# Redesigning a minibinder against a MORN variant repeat protein

Our starting design is a 71-residue minibinder that lies across the strands of a MORN variant repeat-containing protein from Dokdonia. Every structure and binding effect here is computed, not measured.

Target: MKLRSIILFLLIVGYQNVFSQDTLSVKEIYFDNNLAYQDYNDELFTGVAQKLRKNGNGHIVAEEIYKNGVLLEWKLFYNKSHRRLAENVFYYKKYPLAPKERIRYTTNEDGKFTERTYYDTNFKKTLVTRHKDTTLIYKCPYKDGKKDGEEFCINDNGNPTITKFINGKKNN

Starting binder: MRQKRVYVIIDEDNDAFVVFEDGTVYFGGKYDPDDDFPEPNVDGSDFDDDDDFDFDFDEDDDFRVFPMFIN

This is the structural model for those sequences.
Amino acid sequence: MKLRSIILFLLIVGYQNVFSQDTLSVKEIYFDNNLAYQDYNDELFTGVAQKLRKNGNGHIVAEEIYKNGVLLEWKLFYNKSHRRLAENVFYYKKYPLAPKERIRYTTNEDGKFTERTYYDTNFKKTLVTRHKDTTLIYKCPYKDGKKDGEEFCINDNGNPTITKFINGKKNN
Amino acid sequence: MRQKRVYVIIDEDNDAFVVFEDGTVYFGGKYDPDDDFPEPNVDGSDFDDDDDFDFDFDEDDDFRVFPMFIN
Repeated sequence: MKLRSIILFLLIVGYQNVFSQDTLSVKEIYFDNNLAYQDYNDELFTGVAQKLRKNGNGHIVAEEIYKNGVLLEWKLFYNKSHRRLAENVFYYKKYPLAPKERIRYTTNEDGKFTERTYYDTNFKKTLVTRHKDTTLIYKCPYKDGKKDGEEFCINDNGNPTITKFINGKKNN
Repeated sequence: MRQKRVYVIIDEDNDAFVVFEDGTVYFGGKYDPDDDFPEPNVDGSDFDDDDDFDFDFDEDDDFRVFPMFIN
């Protein structure tokens, strides 16, 4: 094998390793200064950390996605379903452990619902939306963590309603 | 500064609980829609026999569960 071939092979193998995803238990990582580290070597974690159901034959309850110690996404799964999402949380890249968007998924006989909650970098709500399938049925803006502006809602009869808030208080 | 992963659980009555991985439960008070990340009241903790906290979360449950990271 020529030296050029050995160097290229090592680069390809090294490059593939950068894209490899490690899977650990949530008990095998720890946080320090808002960054995640692998317990066994104290290095920044890149990969997936899983919480498994106790005595559940490897059923995944929750999953966390990391890159260079930064938590990017947290997933919660419904019981009795393989990887059916109940909730997603996405995090700010430049403010570790600060949630940016939380999505709750529910399904009932009326349809599929998604509720999105948005946050600023200070853990304060900025917006909540809810969709039935793809149709917006709720929207409420927040300022400094309190309802502020027009709360839009589709009531049970299918009619829109608007409620005005100023600093968390109704102002109808 | 070290952080611990905890879970915030909000039940049907809007009572907020903070649950640690070891199963220790603190009452966080009534859910405040202005504060999704309540601080646990460690002075009011109850001992919990559970070995690990384990979610038993079905679609029909009217609970909310999400993570919080505390010092």

The binder's first residues hydrogen-bond to the target's stretch from Phe31 to Asn34. Binder Tyr7 and Pro67 rest against target Trp74, while binder Phe55 and Phe57 cover target Leu76. Acidic loops reach toward the target's lysines and arginines. Each candidate is compared with the template, the best design up to that point.

## Phe37Met and Phe66Tyr

Do Phe37Met and Phe66Tyr leave predicted affinity intact? It actually increases, and this candidate becomes the template.

Binder loop residue Phe37 lay against target Pro99, Tyr119 and Phe123; methionine keeps only Tyr119. On the binder's fifth strand, Tyr66 leans on target Arg102 as phenylalanine did. Binder Asp36 also trades its salt bridge with target Arg102 for one with Lys124. The loop may settle more comfortably, but neither substitution can take the credit alone.

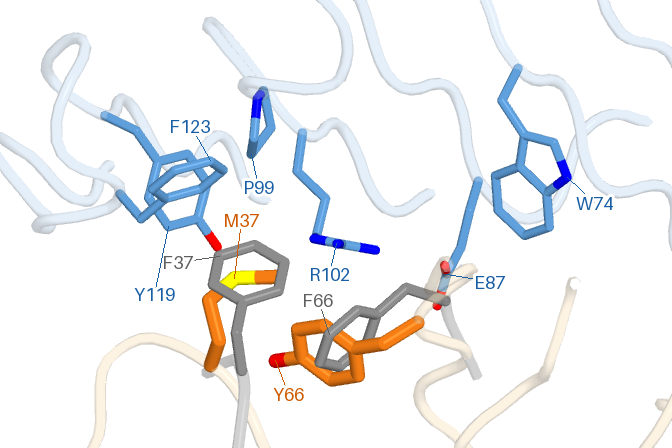
Phe37Met and Phe66Tyr, with old side chains in gray, new ones in orange, and target residues including Arg102 and Tyr119 in blue. Each close-up shows one of several predicted models, with close polar atoms joined by dashes; the text counts only contacts that most of the models share.

## Phe55Lys and Asp62Glu

Is the Phe55Lys, Asp62Glu candidate a stronger or weaker binder than the template? Much weaker, by prediction, so the template stays.

In the binder's loops, Phe55 nestled against target Lys51 and Val61, and Asp62 paired with target Arg104. The candidate has no reliable placement. Putting a positive charge beside a lysine and a valine is a plausible cause, though the longer acid may contribute.

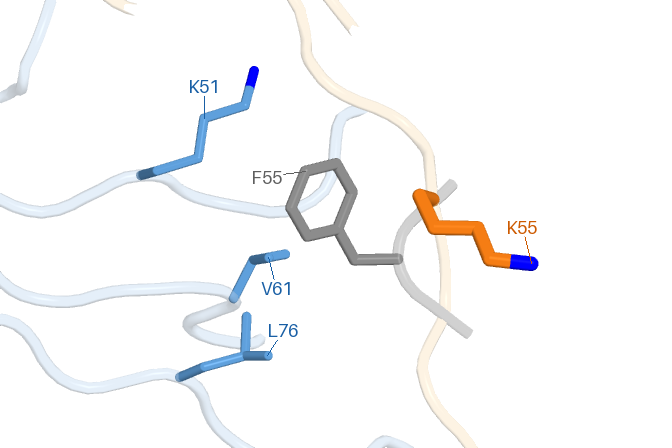
Phe55Lys beside target Lys51, Val61 and Leu76.

## Met37Thr and Phe69Pro

Would Met37Thr with Phe69Pro make a stronger or weaker candidate? Far weaker, the prediction suggests, and we keep neither.

Binder Met37 touched target Tyr119, and Phe69 filled a hydrophobic patch of target Phe31, Leu71 and Leu97. The binding arrangement now becomes uncertain. Both replacements are smaller, and proline removes a backbone NH from the fifth strand, so either could be responsible.

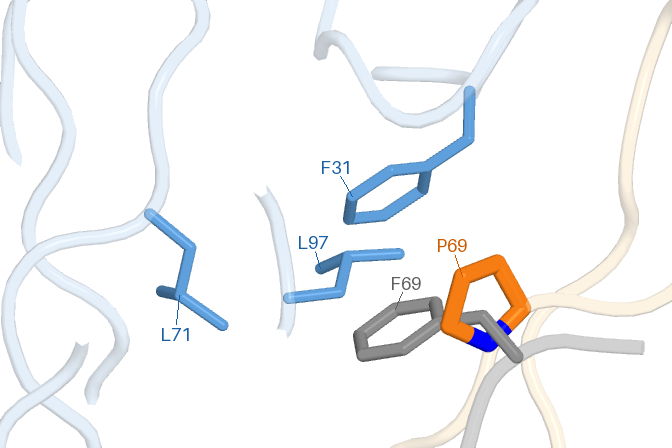
Phe69Pro near target Phe31, Leu71 and Leu97.

## Glu21Asp and Tyr31Phe

Suppose we are considering ordering Glu21Asp with Tyr31Phe: does it bind better or worse? Better, as modelled, and both carry forward.

Binder Glu21 formed a salt bridge with target Lys51, whereas the shorter aspartate only grazes Lys27 and Lys51. Binder loop position 31 has no lasting target contact before or after. Binder Asp56 gains contact with target Arg53, but these changes hardly explain the improvement.

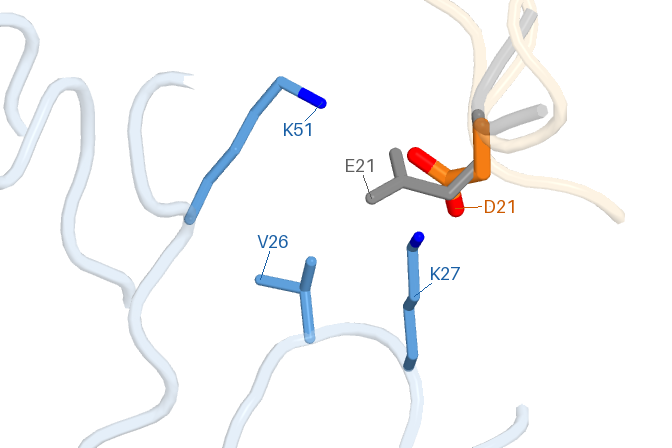
Glu21Asp near target Val26, Lys27 and Lys51.

## Arg5Ile

What does Arg5Ile do to predicted affinity? It lowers it sharply, and the arginine stays.

From the binder's first strand, Arg5 lay against target Val26, hydrogen-bonded to its backbone and formed a salt bridge with target Glu64. With isoleucine, the binder cannot be placed dependably. This lone substitution suggests that the site needs arginine's reach and charge.

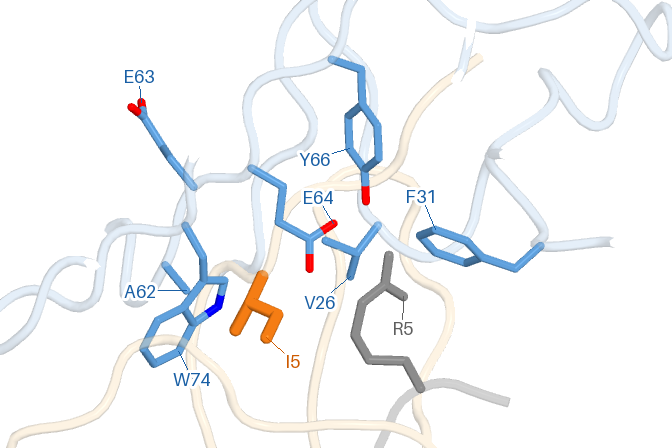
Arg5Ile laid onto the earlier design's pose, near target Val26 and Glu64.

## Asp36Tyr and Tyr66Glu

Before Asp36Tyr and Tyr66Glu go on an order sheet, do they hurt binding? Yes, predicted binding suffers badly, and the template stands.

Binder Asp36 paired with target Lys124 and hydrogen-bonded to the backbone of Lys125, while binder Tyr66 lay against target Arg102. No convincing complex emerges. Tyrosine cannot replace the acid's charge, and glutamate, though opposite in charge to arginine, offers no flat ring; either loss could matter.

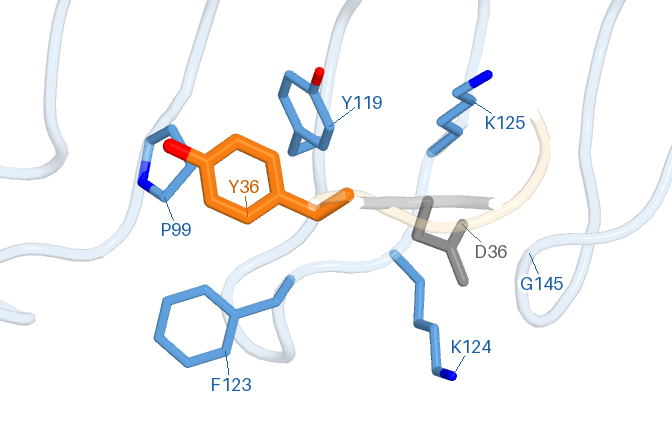
Asp36Tyr near target Phe123, Lys124 and Lys125.

## Asp36Ser and Val65Arg

Do Asp36Ser and Val65Arg preserve predicted affinity? No, it drops steeply, so both are discarded.

Binder Asp36 again loses the charge that engaged target Lys124. Val65, on the fifth strand, sat against target Trp74 and Leu76, its backbone bonding to target Glu87 and Arg102. The candidate finds no trustworthy position. Arginine probably suits that hydrophobic site poorly, though we cannot separate the two effects.

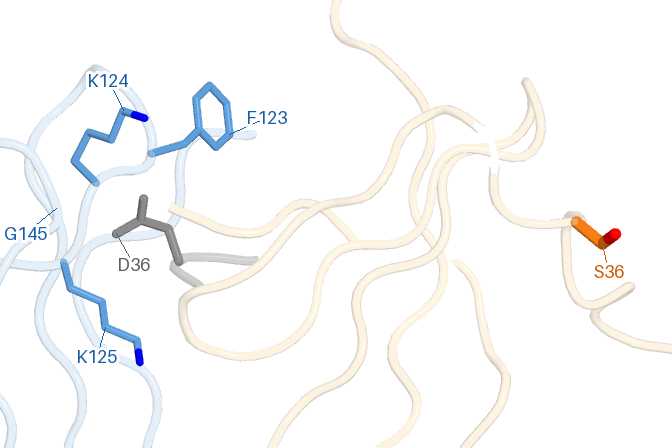
Asp36Ser laid onto the earlier design's pose, beside target Lys124 and Lys125.

## Val65Phe and Pro67Val

Is Val65Phe with Pro67Val stronger or weaker than the template? It is predicted to be far weaker, and we set it aside.

Binder Phe65 keeps target Leu76 but loses Trp74, and its backbone bonds to target Arg104 instead of Glu87 and Arg102. Binder Val67 touches target Trp74 as proline did, but binder Tyr7 loses that contact. The larger ring may push the strand out of place, although valine could share the blame.

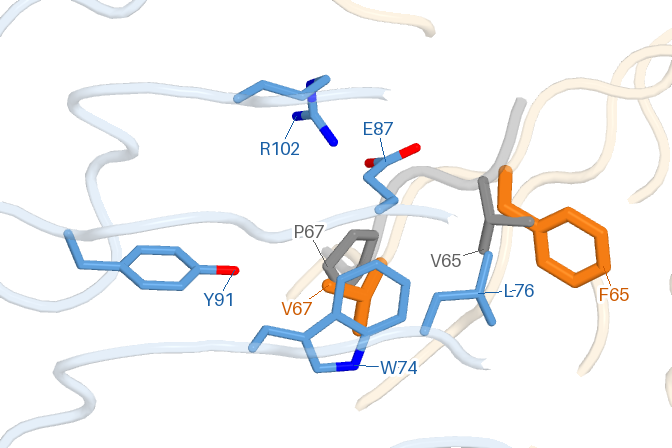
Val65Phe and Pro67Val near target Trp74, Leu76 and Arg102.

## Met37Leu

Would Met37Leu make a stronger or weaker candidate? Weaker, it seems from the computation, so methionine remains.

Leucine keeps this binder loop against target Tyr119 and adds Phe123. However, backbone hydrogen bonds from binder Pro33 to target Lys125 and from binder Val65 to target Glu87 disappear. Methionine's flexible, unbranched chain may fit with less disturbance.

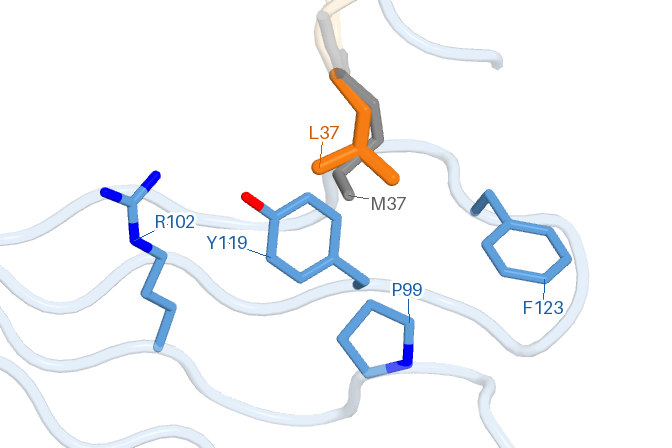
Met37Leu beside target Tyr119 and Phe123.

## Pro67Leu

If we order Pro67Leu, should we expect better or worse binding? Predicted binding improves, and this is our new template.

Leucine retains proline's contact with target Trp74 and also reaches target Glu64, while binder Met37 picks up target Pro99. Some hydrogen bonds elsewhere are lost. The longer side chain probably fills this space better, and a residue with a backbone NH may suit the fifth strand.

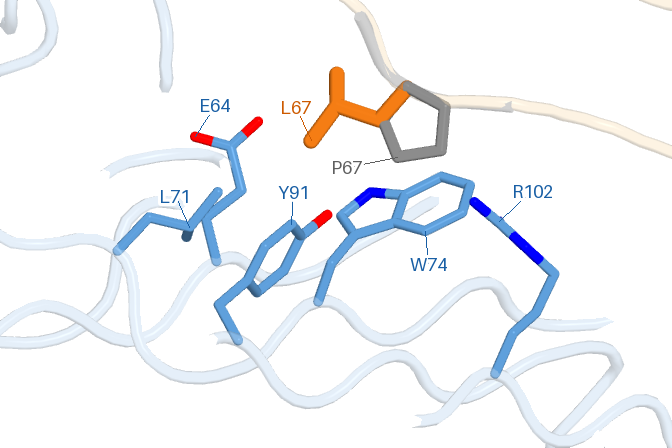
Pro67Leu beside target Glu64 and Trp74.

## Phe57Leu and Leu67Phe

What do Phe57Leu and Leu67Phe do to affinity? They lower it in the model, and neither carries forward.

Binder loop residue Leu57 keeps target Leu76 and the backbone bond to Asn79, but exchanges Val61 for Tyr78. Binder Phe67 still touches target Glu64 and Trp74. Binder Asp62 and Phe63 both lose their bonds to target Arg104, so the size changes may shift the intervening loop.

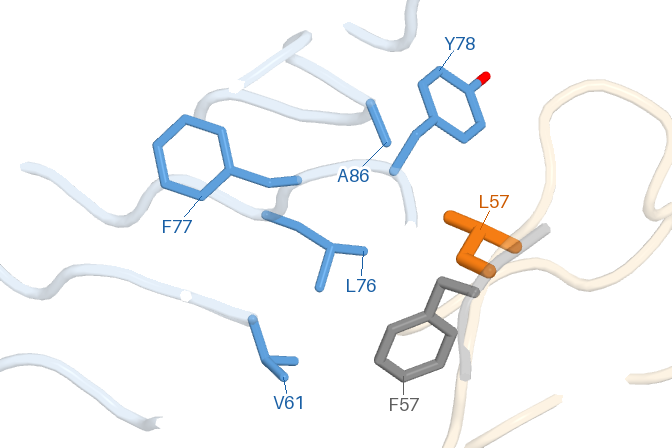
Phe57Leu near target Val61, Leu76 and Tyr78.

## Met1Phe and Phe55Met

Before we order Met1Phe with Phe55Met, does it hurt binding? No, it is predicted to be essentially neutral, and the template is unchanged.

The binder's first residue still holds target Asn33 through backbone bonds and adds Asp32, interactions that need no particular side chain. Binder Met55 touches target Lys51 and Val61 just as phenylalanine did, suggesting that another large, uncharged residue can serve there.

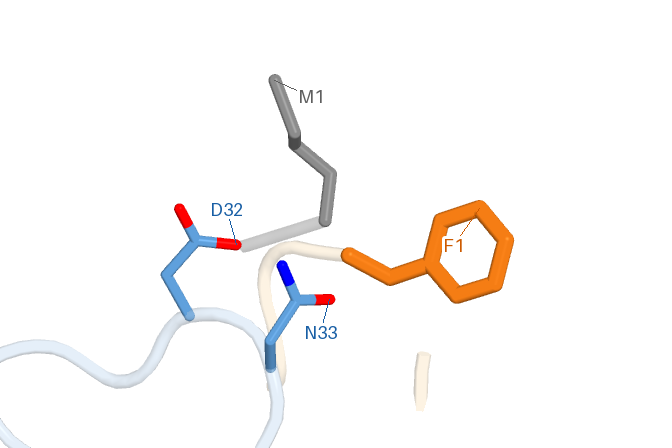
Met1Phe beside target Asp32 and Asn33.

## Asp35Thr and Glu59Ile

Do Asp35Thr and Glu59Ile leave affinity intact? No, computed affinity falls a long way, and we drop both.

Binder position 35 only brushes target Lys125 either way. Binder Glu59 lay against target Tyr78 and formed a salt bridge with Arg84; isoleucine contacts target Leu76 instead. Binder Phe57 and Asp62 also lose their bonds to target Asn79 and Arg104, respectively. Removing the acid at 59 is the likelier cause, though it is not tested alone.

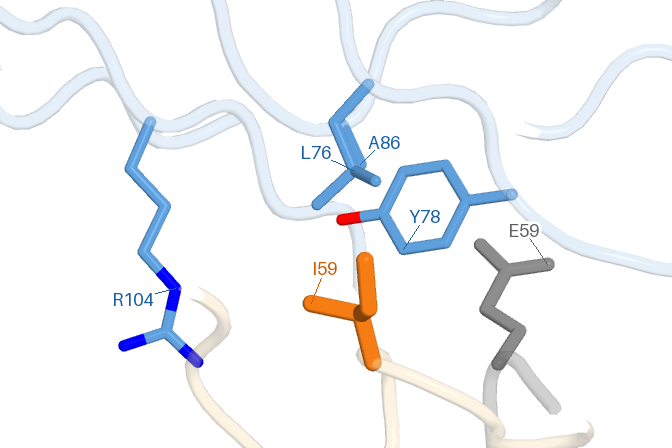
Glu59Ile near target Leu76 and Tyr78, with the old binder laid onto the new pose.

## Phe57Pro and Asp58Glu

Is Phe57Pro with Asp58Glu a stronger or weaker binder? Weaker, as predicted, so the template holds.

Binder Pro57 touches only target Tyr78, giving up Val61, Leu76 and the backbone bond to Asn79, consistent with proline's small size and missing NH. Binder Asp58 paired with target Lys80, which glutamate merely skims. Both probably loosen this loop.

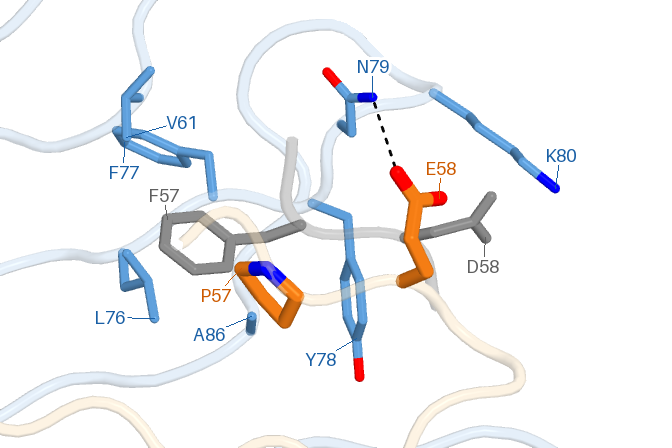
Phe57Pro and Asp58Glu near target Leu76, Tyr78, Asn79 and Lys80.

## Asp54Met and Phe55Tyr

Would Asp54Met with Phe55Tyr be a stronger or weaker candidate? Stronger, the model suggests, and it becomes the template.

Binder Asp54 formed a salt bridge with target Arg53, while methionine makes no sustained contact. Binder Tyr55 keeps target Lys51 and Val61 and adds a hydrogen bond to Lys51, and binder Tyr7 gains one to target Trp74. The added hydroxyl may help, but the pair leaves credit unresolved.

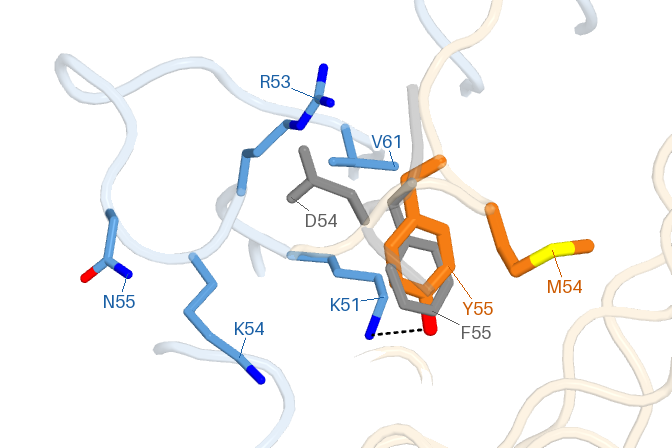
Asp54Met and Phe55Tyr near target Lys51, Arg53 and Val61.

## What this target wants

The best design carries Glu21Asp, Tyr31Phe, Asp36's neighbor substitution Phe37Met, Asp54Met, Phe55Tyr, Phe66Tyr and Pro67Leu. It is predicted to bind far better than the start, with a confidently modelled interface.

Final binder: MRQKRVYVIIDEDNDAFVVFDDGTVYFGGKFDPDDDMPEPNVDGSDFDDDDDFMYDFDEDDDFRVYLMFIN

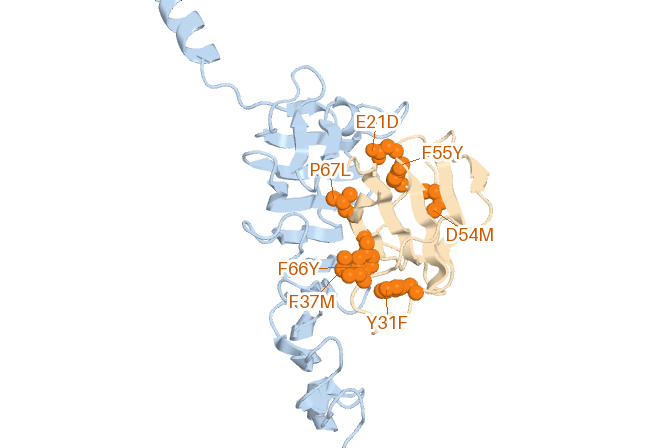
The final complex, with the target pale blue, the binder pale orange and side chains that differ from the start as orange spheres.

The predictions favor hydrophobic side chains of the right size over the target's strands: binder Val65 and Leu67 against target Trp74, Phe57 against target Leu76, and Phe69 against target Phe31 and Leu97. They also favor flexible methionine at binder position 37, an aromatic ring at 66, and a large uncharged residue such as tyrosine at 55.

Around these, they favor matched charges: binder Arg5 with target Glu64, binder Asp36 with target Lys124, and binder Glu59 with target Arg84. Only Arg5, Met37 and Leu67 are supported by single substitutions; the rest are inferred from pairs.

The predictions argue against removing those charges, placing positive residues at binder positions 55 or 65, enlarging 65, branching 37, or putting proline at 57 or 69.